Designing an antibody Fv against a Fis-family regulator

This largely helical site mixes acidic and basic side chains with exposed hydrophobic ones, so a binder has to cover the greasy patches while finding partners for the charges beside them. The target was a putative Fis-family transcriptional regulator from Amycolatopsis methanolica, possibly a single domain of it.

Target: MIEFGRAGPQTLENLSLRVAVASEHGVGDHLVDRILAPLLAQGEFGQELVSSLDAFLAAGMNTAAAAKVLVIHPNTVRYRINQAKHLSGRKLESAQDISEVGWALRRHEWKSRARRLRDSGG

Starting Fv: VH: QVQLVQSGAEVKKPGSSVKVSCKASGGTFSRSSVSWVRQAPGQGLEWMGGILTYIGLPNYAQKFQGRVTITADESTSTAYMELSSLRSEDTAVYYCARKPFPMVSDKNRKLRGIEIWGQGTTVTVSS VL: QSALTQPASVSASPGQSITISCTGTSSEIRSGLDVSWYQQHPGKAPKLLIFDGDGLGSGVSHRFSGSKSGNTASLTISGLQAEDEADYYCSSYTYSGERVFGTGTKVTVL

Here is the predicted structure of the unmutated complex.
């Protein structure tokens, strides 16, 4: 359980998802391939979209709050979120979209953290 | 304090290949991209391609597609750019640049506004 | 030609302010253009000044600022100093995810 080092109201809510994402491979990997791979295919720009989408959802889909976290203008957040919707095909208007995008982001984060820990441990 | 150290200058004949290395020191790769940018004498900056090092996913400028290969070795914290079928027009200084992309849960979100460049590698292509 | 066009040169006296433009085309550059700006002294690697339109790069003087209007971004250098004599590049992304640098601007301090 690589990511269990933090506590707090929002952290506690995310902790159950992080445990599920870490232990469930098939659904999470499928969602990453469907939702995030089209973003990541855009290279560095695509990674900016992923980071912006992550901050946007963490901010409760509040543009101004996400902009503060990212240290960018709110209009840039709006632009990036619209691009993320377009490339992923996800409108973020339903609970299903929001949940699946959130799952994909947590699975992607887990895989990149697990890869770093594996590579560092050699 | 992360630094990018590139391999030394090279002199090449037309038709050959060159492979330039870019090693991160003073830290390790994180969720980041490494870009390769060249600059011919008296000219501007030209992006050649880059790689998302944590997943090993490269992308290339269309101009260099088919001639350039960009890779990363996380065990040595080193990225590579190989350019084949060299011509005299490929004479340039070749730079690597690293840009981190932390997520909200990362404690290193202070890495926003950071982009680190290597010292450059001069490649001269002459007969 | 680059999809990001800059003036070839700008000059001013110490203490003055200058503005460098960076104009993209909507057919090649993503809508809602936010650029980054780089400074390059002769023989040196570029240095990030401004990220994502108006964010100040790490360790960069507040004399540098970025802004945009439509498809034009601007870098402003206030209180011009001799050390600001350098080449300046804007950078953004194409619709295919390629990173693009502007044509470059040589700043001369008179």
């Amino acid at each position: 359980m690589i990511e269990f080092g933090r506590a707090g109201p929002q952290t506690l809510e995310n902790l159950s998802l992080r445990v599920a994402v870490a232990s469930e491979h098939g659904v999470g990997d499928h969602l990453v391939d469907r939702i995030l791979a089209p973003l990541l295919a855009q290279g560095e720009f695509g990674q900016e979209l992923v980071s912006s989408l992550d901050a946007f959802l963490a901010a409760g889909m509040n543009t101004a709050a996400a902009a503060k976290v990212l240290v960018i203008h709110p209009n840039t957040v709006r632009y990036r979120i619209n691009q993320a919707k377009h490339l992923s095909g996800r409108k973020l208007e339903s609970a299903q979209d929001i949940s699946e995008v959130g799952w994909a982001l947590r699975r992607h984060e887990w895989k990149s953290r697990a890869r770093r820990l594996r590579d560092s441990g050699g | 304090q992360v630094q990018l150290v590139q391999s030394g200058a090279e002199v090449k004949k037309p038709g050959s290949s060159v492979k330039v290395s870019c090693k991160a020191s003073g830290g390790t790769f994180s969720r980041s991209s490494v870009s390769w940018v060249r600059q011919a004498p008296g000219q501007g900056l030209e992006w050649m391609g880059g790689i998302l090092t944590y997943i090993g996913l490269p992308n290339y400028a269309q101009k260099f597609q088919g001639r350039v290969t960009i890779t990363a070795d996380e065990s040595t914290s080193t990225a590579y750019m190989e350019l084949s079928s060299l011509r005299s027009e490929d004479t340039a200084v070749y730079y690597c640049a690293r840009k981190p992309f932390p997520m909200v849960s990362d404690k290193n979100r202070k890495l926003r506004g950071i982009e680190i460049w290597g010292q450059g590698t001069t490649v001269t292509v002459s007969s | 030609q680059s999809a990001l066009t800059q003036p070839a040169s700008v000059s001013a006296s110490p203490g003055q302010s200058i503005t460098i433009s960076c104009t993209g085309t909507s057919s090649e550059i993503r809508s809602g253009l936010d650029v980054s700006w780089y400074q390059q002294h002769p023989g040196k690697a570029p240095k990030l000044l401004i990220f994502d339109g108006d964010g100040l790069g790490s360790g960069v003087s507040h004399r540098f600022s970025g802004s945009k209007s439509g498809n034009t971004a601007s870098l402003t250098i206030s209180g011009l100093q001799a050390e600001d004599e350098a080449d300046y590049y804007c950078s953004s992304y194409t619709y295919s995810g390629e990173r693009v640098f502007g044509t470059g601007t040589k700043v001369t301090v008179l």

All structures and binding changes here were computed by a model, and none was measured. HC and LC mark the binder's heavy and light chains, numbered sequentially along each; residues without either label belong to the target. Each variant was built on the running best and compared with it.

HC Y54→S/P102→R with LC Y93→T was much less likely to bind, by the model, and gave no reliable pose. HC Y54 had hydrogen-bonded to Q47 and lain against H108, while LC Y93 had hydrogen-bonded to E44 and touched F45. The short replacements kept a hydroxyl but probably lacked the reach and surface of the rings.

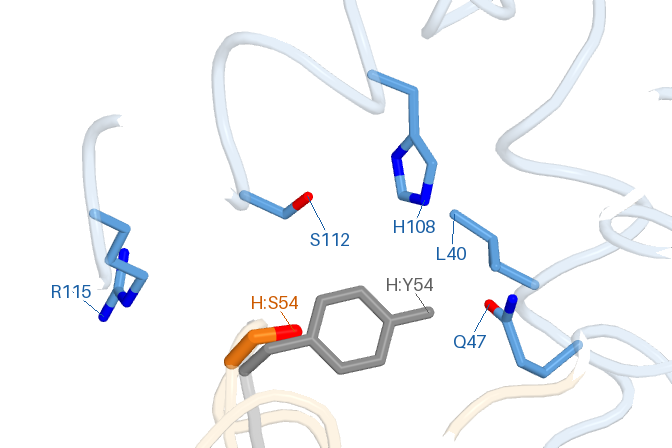
HC Y54→S overlaid on the earlier pose near L40, Q47, H108, S112 and R115, with the old side chain gray, the new one orange and target residues blue. Dashes in these pictures mark polar contacts in a single prediction; the text follows the consensus of the predictions, so the two can differ.

HC R31→K/N59→D/R109→E was predicted to weaken binding sharply, leaving the placement uncertain. HC R31 had hydrogen-bonded to S112 despite the like charges of R113 and R116. The other positions only grazed the target, but both became acidic, which may have suited a site containing E44 and E48 poorly.

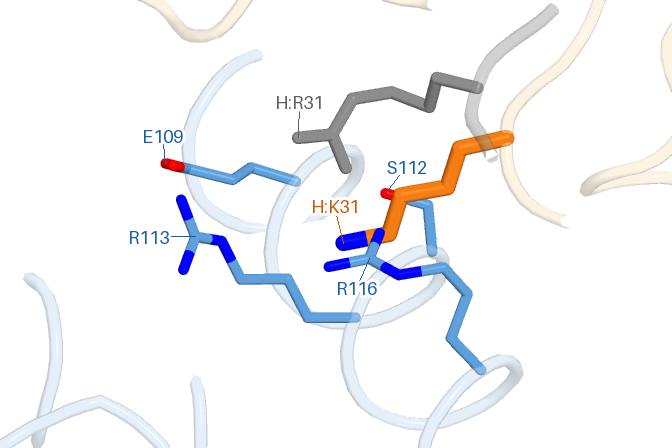
HC R31→K overlaid on the earlier pose near E109, S112, R113 and R116.

With HC S35→A/F101→I and LC S96→R, predicted binding fell steeply and no convincing complex formed. HC F101 had rested against E44, Q47 and E48, whereas both serines were marginal. Trading a flat ring for a branched chain was a plausible cause, though not an isolated one.

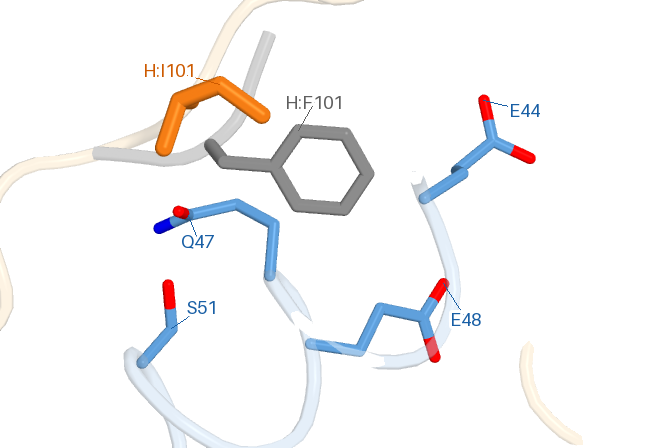
HC F101→I overlaid on the earlier pose near E44, Q47, E48 and S51.

HC S30→L/K107→V was predicted to strengthen binding and became the running best. In CDR-H1, leucine packed against R116, which serine had only brushed, perhaps using the arginine's aliphatic stem. HC position 107 had no stable contact either way, and the salt bridge from HC E74 to R115 disappeared.

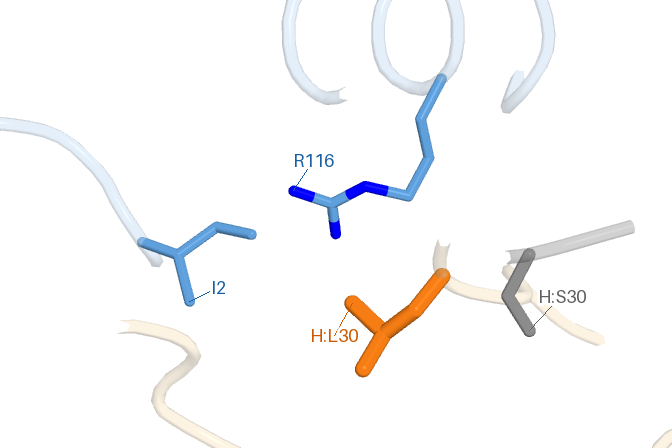
HC S30→L with target I2 and R116.

HC L52→I/N59→S/F101→H/V107→T was far less likely to bind, by the model, and could not be placed reliably. HC L52 had covered L40 and G43. Shifting its branch point while making the HC F101 ring smaller and more polar may have spoiled the fit around this helix.

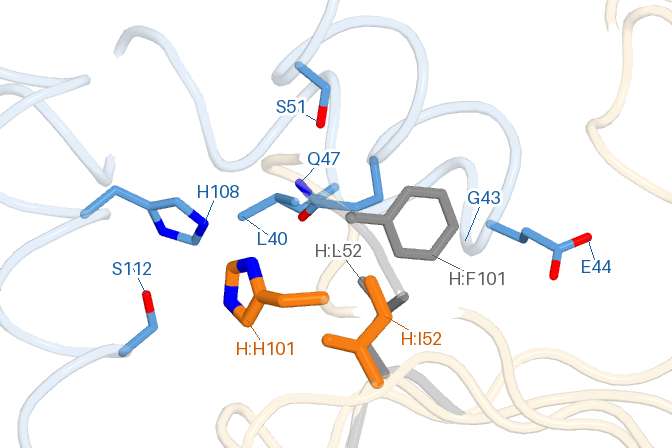
HC L52→I/F101→H overlaid on the earlier pose near L40, G43, E44, Q47 and H108.

HC S35→G with LC R30→Y/F51→V/Y93→A was predicted to impair binding severely, with no trustworthy pose. LC R30 had hydrogen-bonded to Q42 and Q83 and shared F45 with LC Y93, while framework LC F51 had covered V71 and I72. Too much changed to blame any single position.

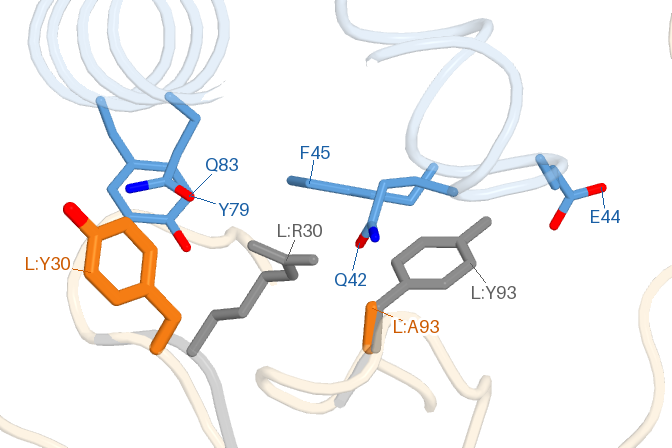
LC R30→Y/Y93→A overlaid on the earlier pose near Q42, E44, F45, Y79 and Q83.

For HC K99→R with LC R30→G/L33→E, the model predicted much weaker binding and found no dependable pose. Arginine preserved the charge that HC K99 had paired with E48, and LC L33 had no lasting contact. Glycine, however, removed the side chain that reached Q42, F45 and Q83.

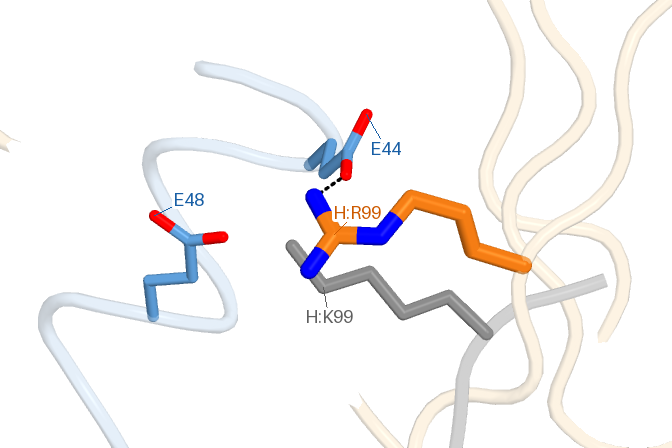
HC K99→R with target E44 and E48.

HC I55→L/K99→R/M103→F/S105→D was predicted to bind far more weakly, its orientation unresolved. In CDR-H3, HC M103 had packed against D54, L105 and E109, and HC S105 had hydrogen-bonded to E109. Aspartate would face that carboxylate with a like charge, a possible source of the loss.

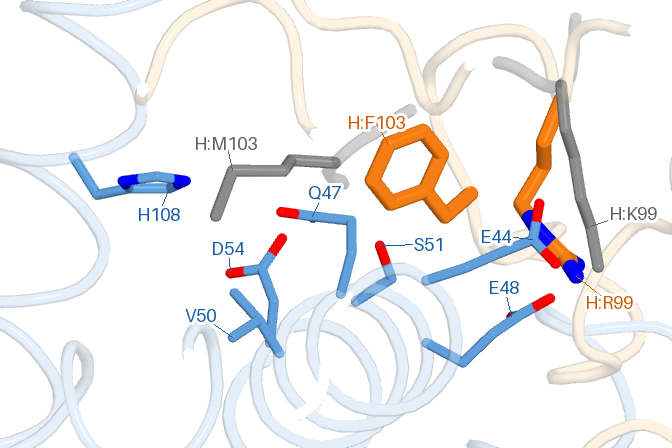
HC M103→F/K99→R overlaid on the earlier pose near E44, E48, D54 and H108.

HC L30→S/M103→F/V107→R/R109→P left predicted binding about the same and was not kept. The phenylalanine lay against E109, S112 and R113, away from D54 and L105. Packing on R116 faded and HC V104 lost its backbone hydrogen bond to D54, but HC R112 gained a salt bridge to E48, possibly compensating.

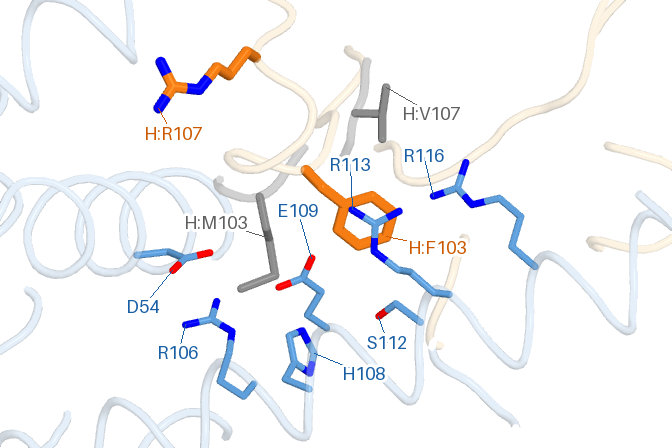
HC M103→F/V107→R with target D54, H108, E109, S112 and R113.

HC F29→W/R109→H with LC G32→V/Y95→V was predicted to improve binding and became the running best. HC W29 merely skimmed R116, as phenylalanine had, and LC V95 skimmed Q42. The other positions made no steady contact, so the contacts did not explain the gain.

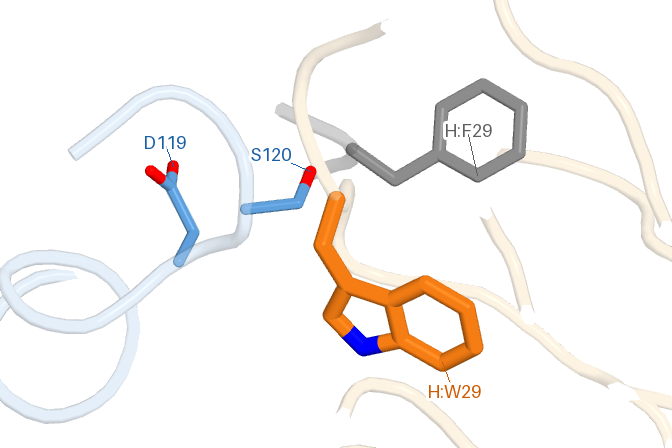
HC F29→W with target D119 and S120.

HC S33→E/D106→E with LC D54→G/G55→T was predicted to weaken binding greatly. HC S33 had hydrogen-bonded to E44, where glutamate now set acid against acid. Lengthening HC D106 lost its salt bridge to R113 while leaving it near E109. These costs apparently outweighed new contacts from LC T55 to V71.

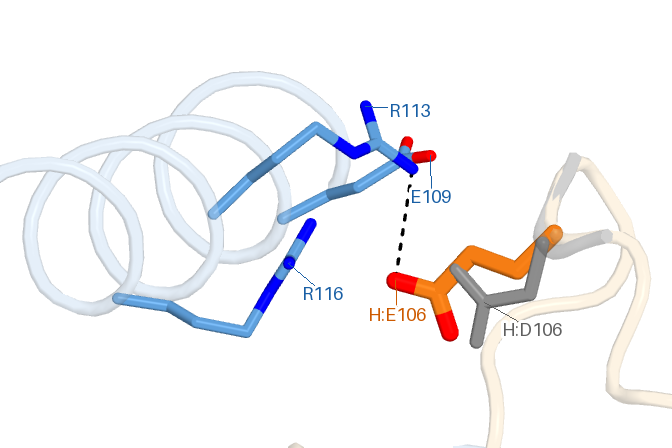
HC D106→E with target E109, R113 and R116.

HC K99→R with LC L33→E made little difference to predicted binding, and the running best stood. Arginine retained the E48 salt bridge. LC E33 still packed against Y79 and added a backbone hydrogen bond to T76, while LC D34 lost its pairing with R80. This tolerance pointed to LC R30→G as the earlier culprit, although the background had since changed.

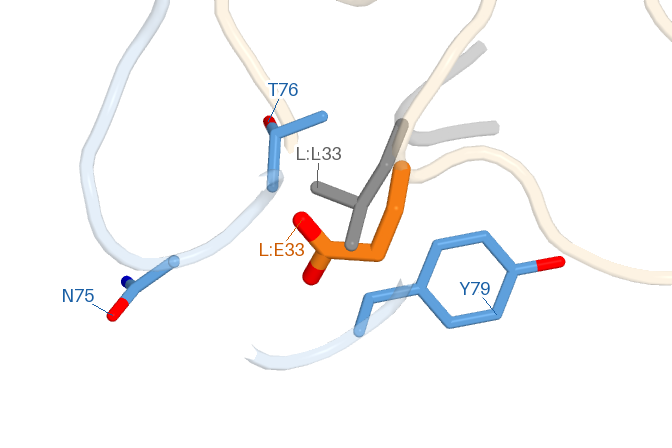
LC L33→E with target N75, T76 and Y79.

HC P102→F with LC L33→E/D54→S was predicted to bind more tightly and became the running best. Proline had scarcely reached S51; phenylalanine hydrogen-bonded to it through the backbone and covered hydrophobic V69 and L70. LC S54 bonded to the H73 backbone, and LC E33 again engaged T76 and Y79. HC F101 moved off E44 and E48. The added hydrophobic packing probably helped, but it was never tested alone.

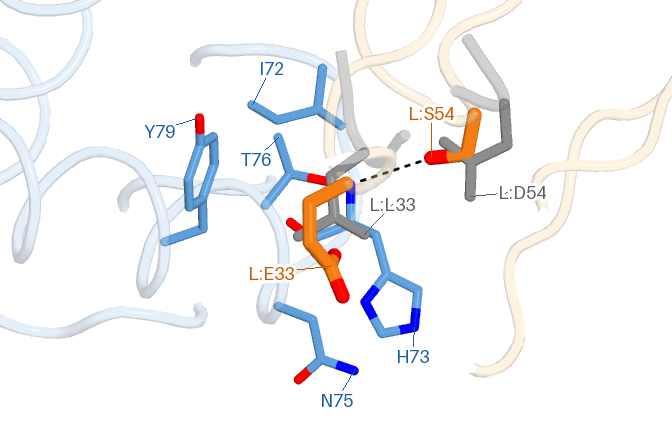
LC L33→E/D54→S with target I72, H73, N75, T76 and Y79.

HC N59→D/F101→L with LC R30→L was much less likely to bind, by the model, and yielded no credible pose. HC F101 had been lying against Q47, V50 and H108, and LC R30 against F45 and Y79. Leucine could supply neither the former's aromatic face nor the latter's hydrogen bonds to Q42 and Q83.

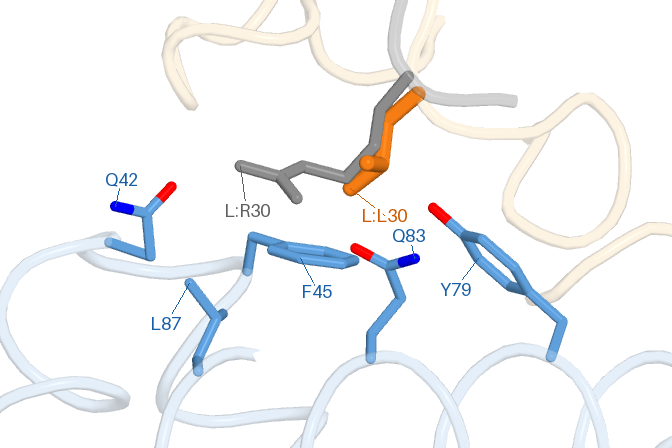
LC R30→L overlaid on the earlier pose near Q42, F45, Y79, Q83 and L87.

HC R31→K/L52→N/F101→Y was predicted to impair binding heavily. Lysine lost the S112 hydrogen bond. Asparagine bonded to Q47 but gave up packing on L40 and G43, and tyrosine bonded to H108 but left V50. The hydrogen bonds from HC S33 to E44 and HC Y54 to Q47 also vanished. The new polar contacts seemed a poor exchange.

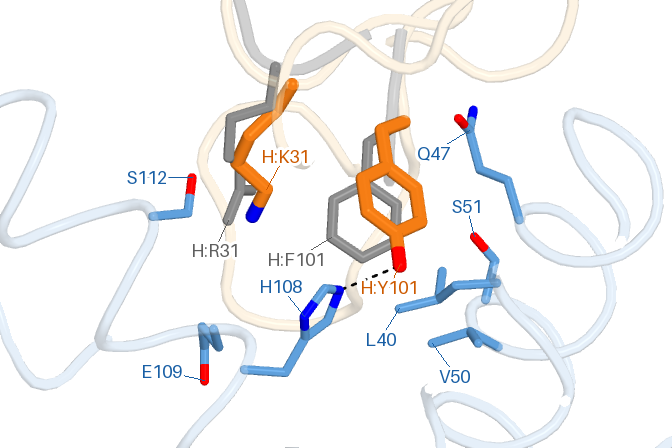
HC F101→Y/R31→K with target L40, Q47, V50, H108 and S112.

The best design overall carried HC F29→W/S30→L/P102→F/K107→V/R109→H and LC G32→V/L33→E/D54→S/Y95→V. It was predicted to bind far more tightly than the start, with a confidently modelled interface.

Final Fv: VH: QVQLVQSGAEVKKPGSSVKVSCKASGGTWLRSSVSWVRQAPGQGLEWMGGILTYIGLPNYAQKFQGRVTITADESTSTAYMELSSLRSEDTAVYYCARKPFFMVSDVNHKLRGIEIWGQGTTVTVSS VL: QSALTQPASVSASPGQSITISCTGTSSEIRSVEDVSWYQQHPGKAPKLLIFDGSGLGSGVSHRFSGSKSGNTASLTISGLQAEDEADYYCSSYTVSGERVFGTGTKVTVL

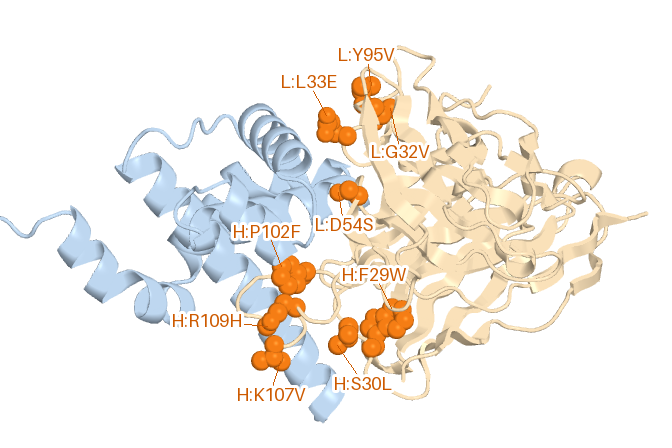
The final complex, with the target pale blue, the binder pale orange and side chains that differ from the start as orange spheres.

The predictions favored hydrophobic cover from HC L52 over L40, HC F101 over V50, HC F102 over V69 and L70, and LC F51 over V71 and I72. They favored tyrosines at HC 54 and LC 93, which combined packing with hydrogen bonds to Q47 and E44, and arginine at LC 30 for Q42 and Q83. Charges were best matched locally: a basic residue at HC 99 for E48, LC R99 for E44, HC D106 for R113, and LC aspartates for R80, with serines at HC 33 and 105 facing E44 and E109. The changes to avoid were acids at those serines, shrinking the tyrosines, and replacing HC L52, HC F101 or LC R30, although each was tested only alongside other substitutions.